# Designing a minibinder against an actinomycete alpha/beta hydrolase

The binder covers a mixed surface on an alpha/beta hydrolase from Actinomycetes: a basic segment near the N terminus, strands carrying threonines and an arginine, a helix with an exposed tryptophan, and loops that offer leucine, arginine and proline. The binder has 64 residues, with two helices joined by a long loop. All structures and binding effects here come from computation, and none has been measured.

Target sequence: MTAAKSRGRQQVADGTTTSGTTTGVAQVNGVRLHYTRAGSGPLVVLLHGWPQTSRCWWPVLGELARDYTVVAPDLRGYGLSDKPTTGYDKRTMAADMAGLVESLGCERASVVGHDRGARVAHRWALDRPEQVERIAVLDIVPTREVMRRVDATIASGYWHWFFHFQPDLPERLAGQDVRGYLEYFFERWTYNRHALTDEAVDAYVTAFSRPGALRAGFDDYRATETDIALDDADFAEGRLLTVPVLALWGAAGLPAQLPTLDIWRDHSARPEQVTGAEIPECGHFIAEEAPGALLAHLRDFLPGAA

Starting binder sequence: VVEFDLSDIENWTREDFLEFLRDEYGAGEDDPDYSPDGPYTDEDLREMADEISEDRSYWKELAR

Predicted structure:
Amino acid sequence: MTAAKSRGRQQVADGTTTSGTTTGVAQVNGVRLHYTRAGSGPLVVLLHGWPQTSRCWWPVLGELARDYTVVAPDLRGYGLSDKPTTGYDKRTMAADMAGLVESLGCERASVVGHDRGARVAHRWALDRPEQVERIAVLDIVPTREVMRRVDATIASGYWHWFFHFQPDLPERLAGQDVRGYLEYFFERWTYNRHALTDEAVDAYVTAFSRPGALRAGFDDYRATETDIALDDADFAEGRLLTVPVLALWGAAGLPAQLPTLDIWRDHSARPEQVTGAEIPECGHFIAEEAPGALLAHLRDFLPGAA
Amino acid sequence: VVEFDLSDIENWTREDFLEFLRDEYGAGEDDPDYSPDGPYTDEDLREMADEISEDRSYWKELAR
Repeated sequence: MTAAKSRGRQQVADGTTTSGTTTGVAQVNGVRLHYTRAGSGPLVVLLHGWPQTSRCWWPVLGELARDYTVVAPDLRGYGLSDKPTTGYDKRTMAADMAGLVESLGCERASVVGHDRGARVAHRWALDRPEQVERIAVLDIVPTREVMRRVDATIASGYWHWFFHFQPDLPERLAGQDVRGYLEYFFERWTYNRHALTDEAVDAYVTAFSRPGALRAGFDDYRATETDIALDDADFAEGRLLTVPVLALWGAAGLPAQLPTLDIWRDHSARPEQVTGAEIPECGHFIAEEAPGALLAHLRDFLPGAA
Repeated sequence: VVEFDLSDIENWTREDFLEFLRDEYGAGEDDPDYSPDGPYTDEDLREMADEISEDRSYWKELAR
């Protein structure tokens, strides 16, 4: 019954199973972060959002790894990373990334953030511009701008954000049918209907079915009051982005209905360093729906791409 | 450093999975998550170990 205790601890006999893995765990800022790593060259960090994991980067990570050291962590609360009961404000989550970069023996990174991960990238570049070479932000506008612009369009497109604020109820309801809850957003937020493969969807559903995962994902949204207070204070004091910014959004995404490039330029001390584009025939999940277009924009934007 | 024989993973017990995950995470036997009384079911632990194993193998091949 429990007699196989030593079975999992035997020495593997040959070099085909060497410890030169493309995954790792970093213990930083009080949490253990699981990450994938590939390639060599300048560091690029890829930050997923809700309701995904670092797996969302698989369609592009291999191509990027040809020219970069690419690291794709699971954010705190997500995937295989620790799920603490606190620390879901974007300042704390950005400090996790600062710790991750340091743990890798690196001084700086270019950052590509999607969804909630782009909000981490934004806060990281504000707090530690010396550590952030540049940021690409996928399919969002700044958190404060969302909240300042709430109208029927934003309320309809981002209704989940306001639902996730609520204590306890989202966990009770989504917990009844995690697959059904997540598949609703995958279907509604995707323009290219099968861009998220069955294997990817299964992986996301499995990850969010683990103890604490739904709560952590909702706590990410519940941190919004703290996040906008920090963002508003920086904006009011003129502490804006000083690094180059690439803003990309899907033509079917909510940012397509906003003056997204102008908004990101308003949040930069160097608006001439803010570029952006709408990606045609693409919804929210840019890396999975339009990996070729994303790679083309990133090659033009990331260091050494010329 | 001890490497685990992942080819036999279908025969691992709960404690085999806990030992693997503790090693992966640098965790002690009293870790709140990776102890006998932790929050993960046997199925959760198996899925997590499978995911780590498959990600390492698959991604290592693609990164070449």

At the start, binder Y25 in the first helix lies against target V25 and R32, and the binder's loop surrounds that arginine with D31, D33 and Y34. In the second helix, binder M48 and E51 meet target L80 and R210, while binder Y58 and W59 rest by target W58 and L61. Mutations always refer to the binder, and each design is built on the running best and compared with it.

1. What does W59F do near the end of the second helix? It comes out ahead in the prediction and becomes the running best. The tryptophan touches target T22, T36, A38, L61 and G62, whereas phenylalanine sits against T21, T36, W58 and L61. The smaller ring may fit better beside the target's tryptophan. Binder Y25 also gains a backbone hydrogen bond to target Q27.

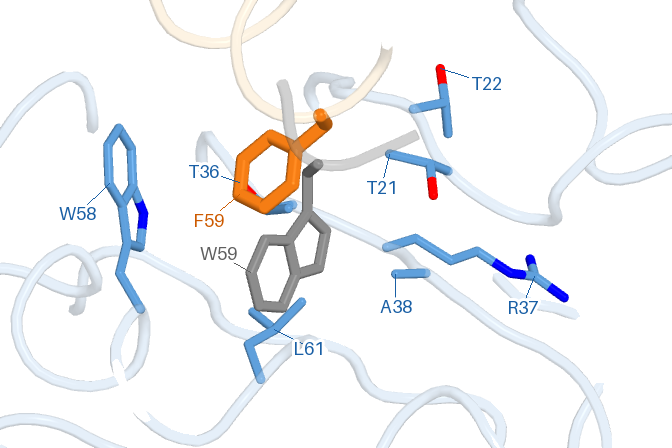
W59F is shown with the old side chain gray, the new one orange, and target residues including T36, W58 and L61 blue. Dashes in these pictures mark polar contacts in a single prediction; the text counts only contacts that most of the models share.

2. How does D8G/P39Y/E51D fare? Predicted affinity is far lower. Glycine gives up a contact with target R7, and binder Y34 and D55 leave target R32 and W58, respectively. The new tyrosine still meets target P211, and the new aspartate keeps target L80 and R210, so no single mutation can be blamed.

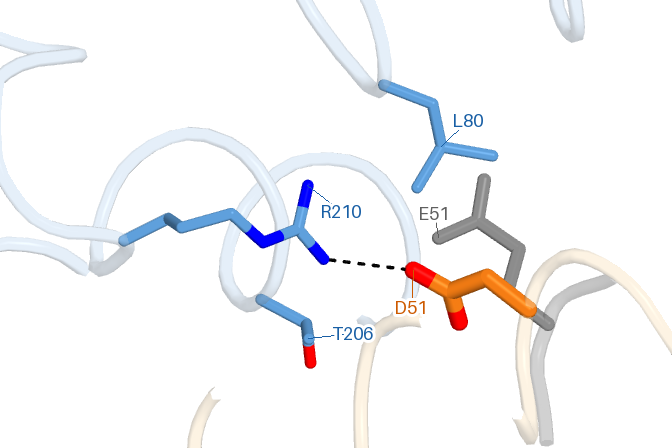
E51D is shown beside target L80, T206 and R210.

3. What follows from D5I/D33G/E47D? The design falls far behind in the prediction, with no reliable placement on the target. It removes binder D33's salt bridge to target R32 and shortens the side chain resting on target T206, while binder D5 has no steady contact to lose. The missing salt bridge is a plausible cause, but it is not isolated.

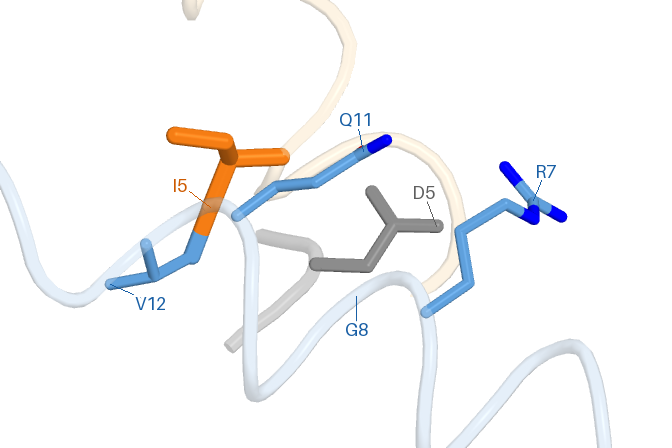
D5I is shown near target R7, G8, Q11 and V12.

4. Does P32E/M48E/E51D help or hurt? It is predicted to destabilize the complex greatly, leaving the binding mode uncertain. In the running best, binder P32 makes no lasting contact, but M48 lies against target L80 and R210. A charge beside that leucine may be costly, although the other mutations could contribute.

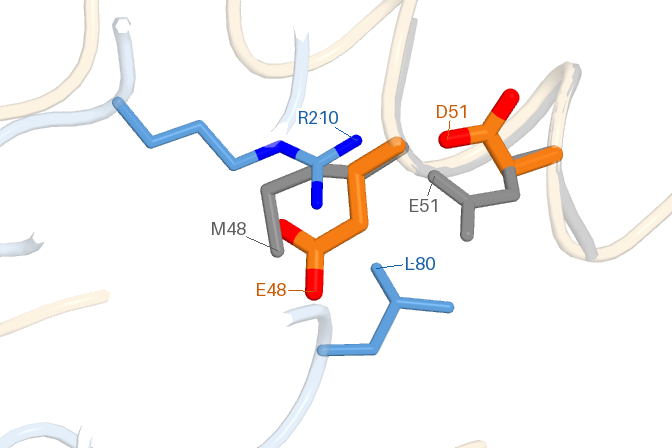
M48E and E51D are laid onto the earlier pose beside target L80 and R210.

5. What if E3L/E15L/D16F trades acids for hydrophobic residues? Predicted affinity is lower. Binder E3 only grazes target G8, R9 and Q10, and none of the replacements finds a steady partner. The binder shifts, but the contacts do not explain the decline.

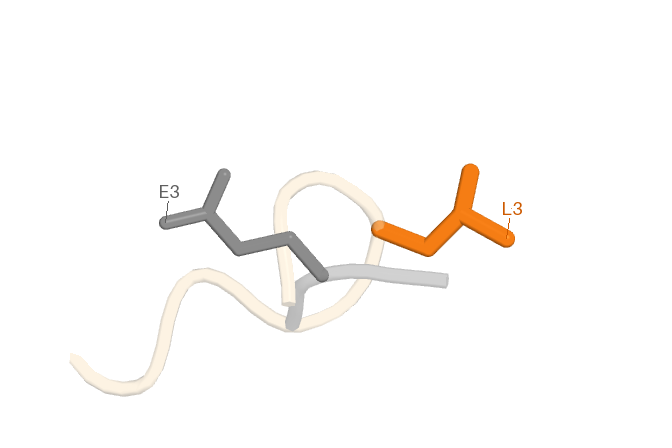
E3L is shown with the old binder laid onto the new pose and no target residue close enough to draw.

6. How does the end of the second helix take L62P? Predicted affinity is about the same, and the running best stays. Proline loses the leucine's contact with target G62, and the binder moves. Binder F59 leaves target T36, among other losses, while binder E54 gains a salt bridge to target R55, so the changes may cancel.

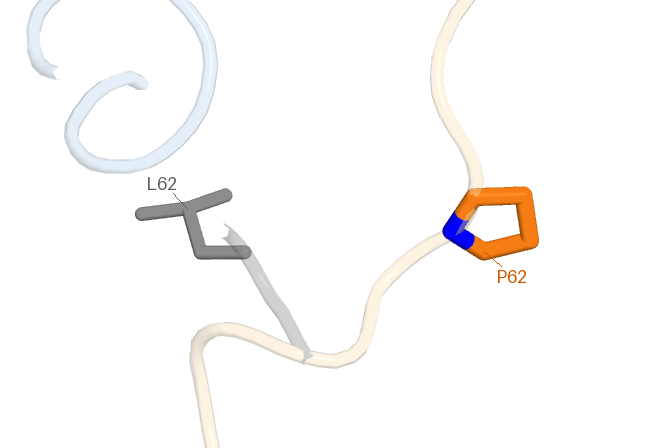
L62P appears with the old binder laid onto the new pose, without any target residue in range.

7. What comes of lengthening an acid with D44E? It comes out behind in the prediction. Aspartate only brushes target P211, whereas glutamate settles against it, and binder Y25 loses its hydrogen bond to target Q27. The cause is unclear, but added contact alone does not ensure a gain.

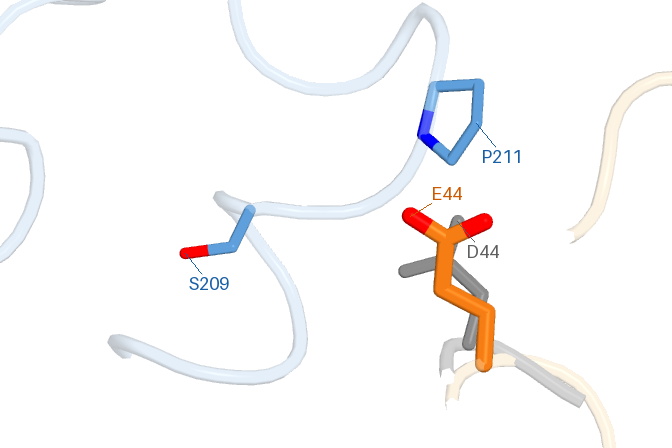
D44E is shown beside target S209 and P211.

8. Where does D37P/P39Y/M48L land? It lands far behind in the prediction and cannot be placed with confidence. The mutations add a proline at a position without steady contact, remove the proline touching target P211, and replace the methionine on target L80 and R210. Either a reshaped loop or poorer helix packing could be responsible.

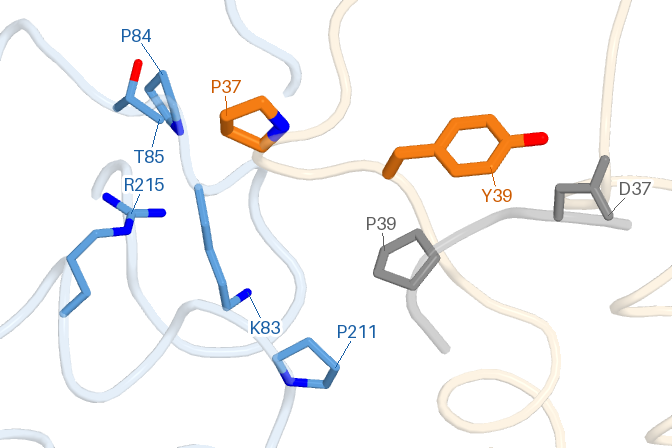
P39Y and D37P are laid onto the earlier pose near target K83, P84, P211 and R215.

9. What is the effect of D16L/D44L/A63Y? It is predicted to destabilize the complex. Binder L44 reaches target R210 and P211, but binder L16 finds no partner and Y63 only skims the surface. The binder shifts, and its E24 gains hydrogen bonds to target T23 and H34. Binder Y25 and P39 lose their packing on target L80 and P211, which may outweigh those gains.

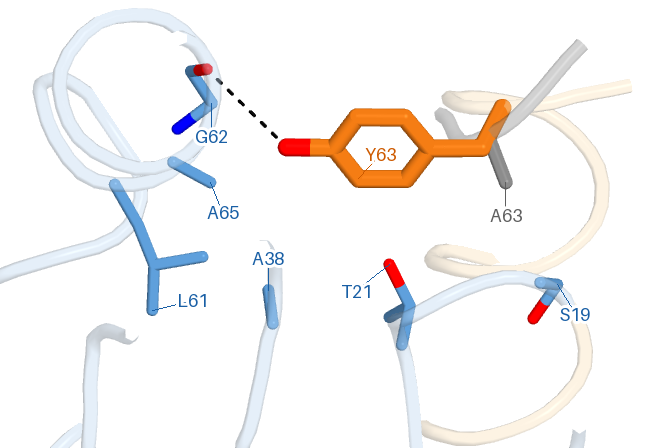
A63Y is shown near target S19, T21, A38 and G62.

10. What does M48L do alone? Predicted affinity is lower. Leucine keeps target R210 but no longer reaches target L80, and binder P39 comes off target P211. Both side chains are hydrophobic, so methionine's length and flexibility probably matter in spanning this site.

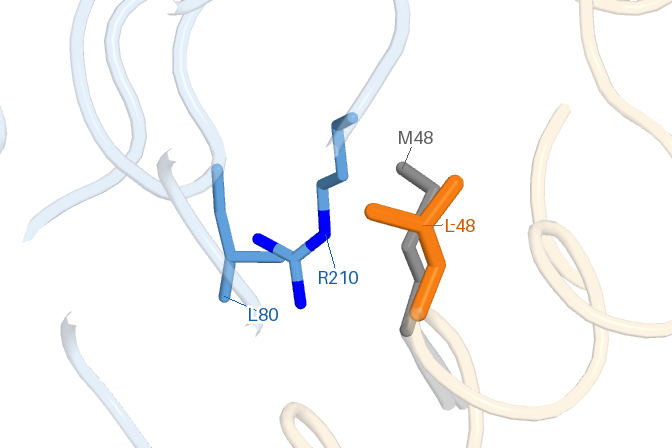
M48L is shown with target L80 and R210.

11. How about E15Y/D23A/M48Q? Predicted affinity is much lower, and no dependable pose emerges. Of the replaced residues, only binder M48 has steady target contacts. Glutamine has similar reach but a polar tip, which likely suits target L80 poorly, though the other mutations cannot be ruled out.

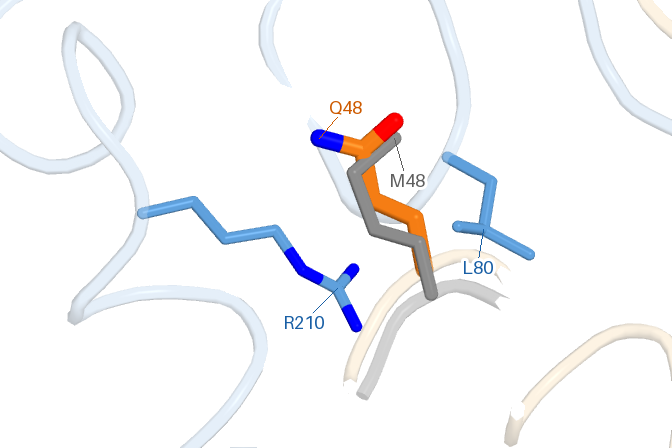
M48Q is laid onto the earlier pose beside target L80 and R210.

12. What happens with E51D by itself? It comes out behind in the prediction. Aspartate preserves the salt bridge to target R210 but loses target L80, and contacts farther along the helix rearrange. Glutamate's extra methylene may make it easier to serve both partners. Aspartate does touch both in design 2, so reach is unlikely to be the whole explanation.

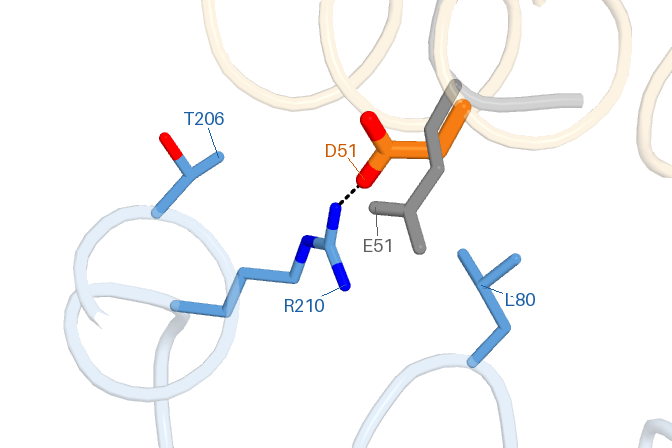
E51D is shown with target L80, T206 and R210.

13. How does the long loop respond to Y34K? The mutation is predicted to destabilize the complex severely. Tyrosine lies against target R32, whereas lysine holds no steady contact. The binder shifts, and its D31 and D33 lose their salt bridges to that arginine. Replacing a ring with a positive charge beside another positive charge probably disrupts the whole cluster.

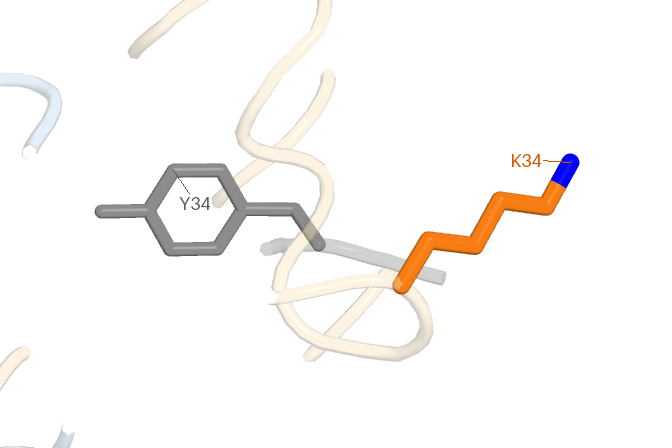
Y34K is shown with the old binder laid onto the new pose and no target residue near enough to include.

14. What does N11E/D50L/K60E bring? It comes out ahead in the prediction and becomes the running best. None of the old side chains has a steady contact. Now binder E11 and E60 graze target A4 and T21, binder L50 stays clear, and binder D23 gains contact with target R9. Added negative charge may suit this arginine-bearing surface, and leucine favors helices, but the contacts do not settle the cause.

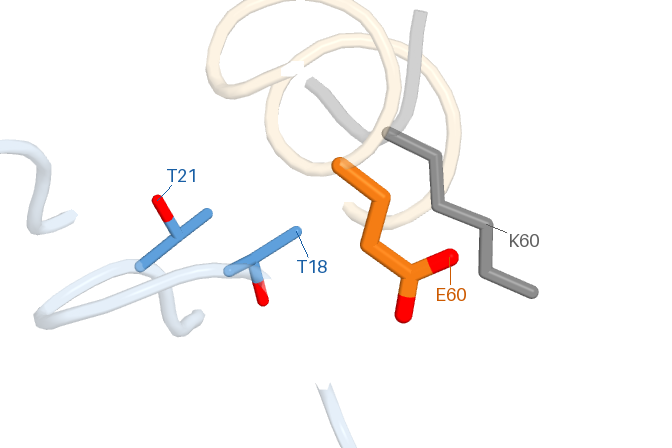
K60E is shown near target T18 and T21.

15. Which way does E3Y/D8Y/D33T go? Predicted affinity is lower. In a shifted pose, glancing contacts become closer ones, with binder Y3 on target Q10 and V12, binder Y8 on target R7 and G8, and new backbone hydrogen bonds nearby. Threonine, however, cannot keep the salt bridge to target R32. That loss may outweigh the gains, consistent with design 3.

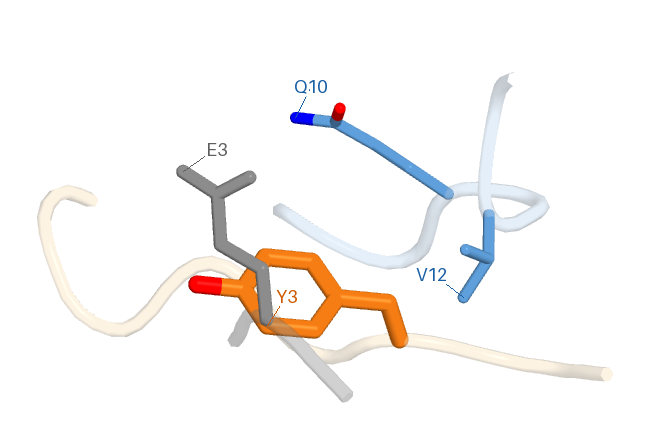
E3Y is shown by target Q10 and V12, with the old binder laid onto the new pose.

16. What results from E3D? It comes out about level in the prediction and is not kept. A faint contact with target V12 disappears, as does binder D23's contact with target R9, suggesting that neither contributes much.

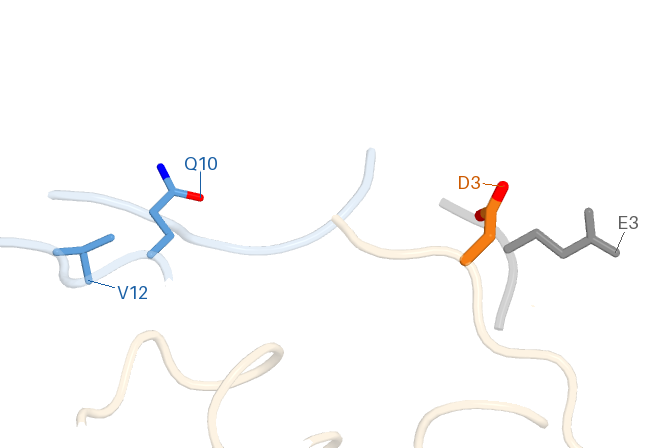
E3D is shown near target Q10 and V12.

17. How does D5T/D55I/F59W compare? Predicted affinity is essentially unchanged, so the running best stands. The binder shifts, and its T5, like the aspartate before it, has no steady partner. Isoleucine keeps target W58 and adds T23 and T36, while tryptophan adds target T22. Given design 1, the isoleucine may offset a cost of restoring tryptophan, but it is not tested alone.

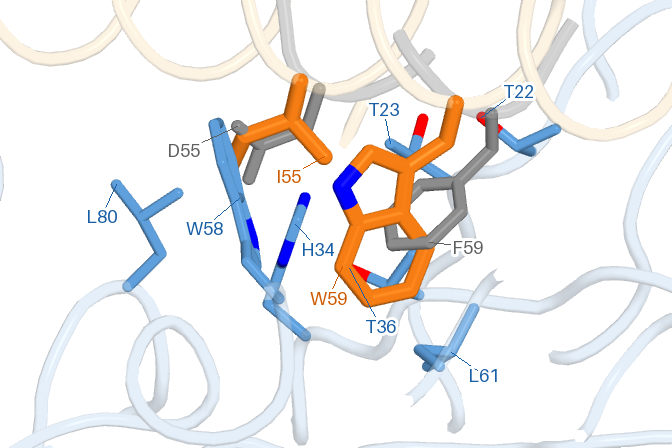
F59W and D55I are shown among target T22, T23, T36, W58 and L61.

The overall best is design 14, which carries N11E/D50L/W59F/K60E and comes out far ahead of the start in the prediction, with a confidently modelled interface.

Final binder sequence: VVEFDLSDIEEWTREDFLEFLRDEYGAGEDDPDYSPDGPYTDEDLREMALEISEDRSYFEELAR

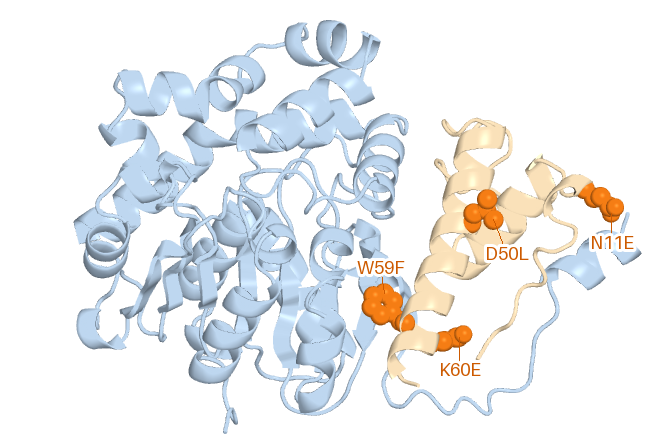
The final complex shows the target in pale blue and the binder in pale orange, with side chains that differ from the start as orange spheres.

The predictions favor a binder that holds three patches together. Around target R32, they favor tyrosine at binder position 34 and the acids D31 and D33, with binder Y25 alongside. At target L80 and R210, they favor a long, flexible, nonpolar methionine at binder position 48 and glutamate at 51, while binder P39 and Y40 cover target P211. At target T36, W58 and L61, they favor an aromatic residue at binder position 59, with phenylalanine ahead of tryptophan. Binder E11, L50 and E60 are favored as a group.

The predictions argue against lysine at binder position 34, a shorter or polar side chain at 48, and a longer acid at 44. They also disfavor the designs that give up binder D33, even when extra contacts form with the target's N-terminal segment.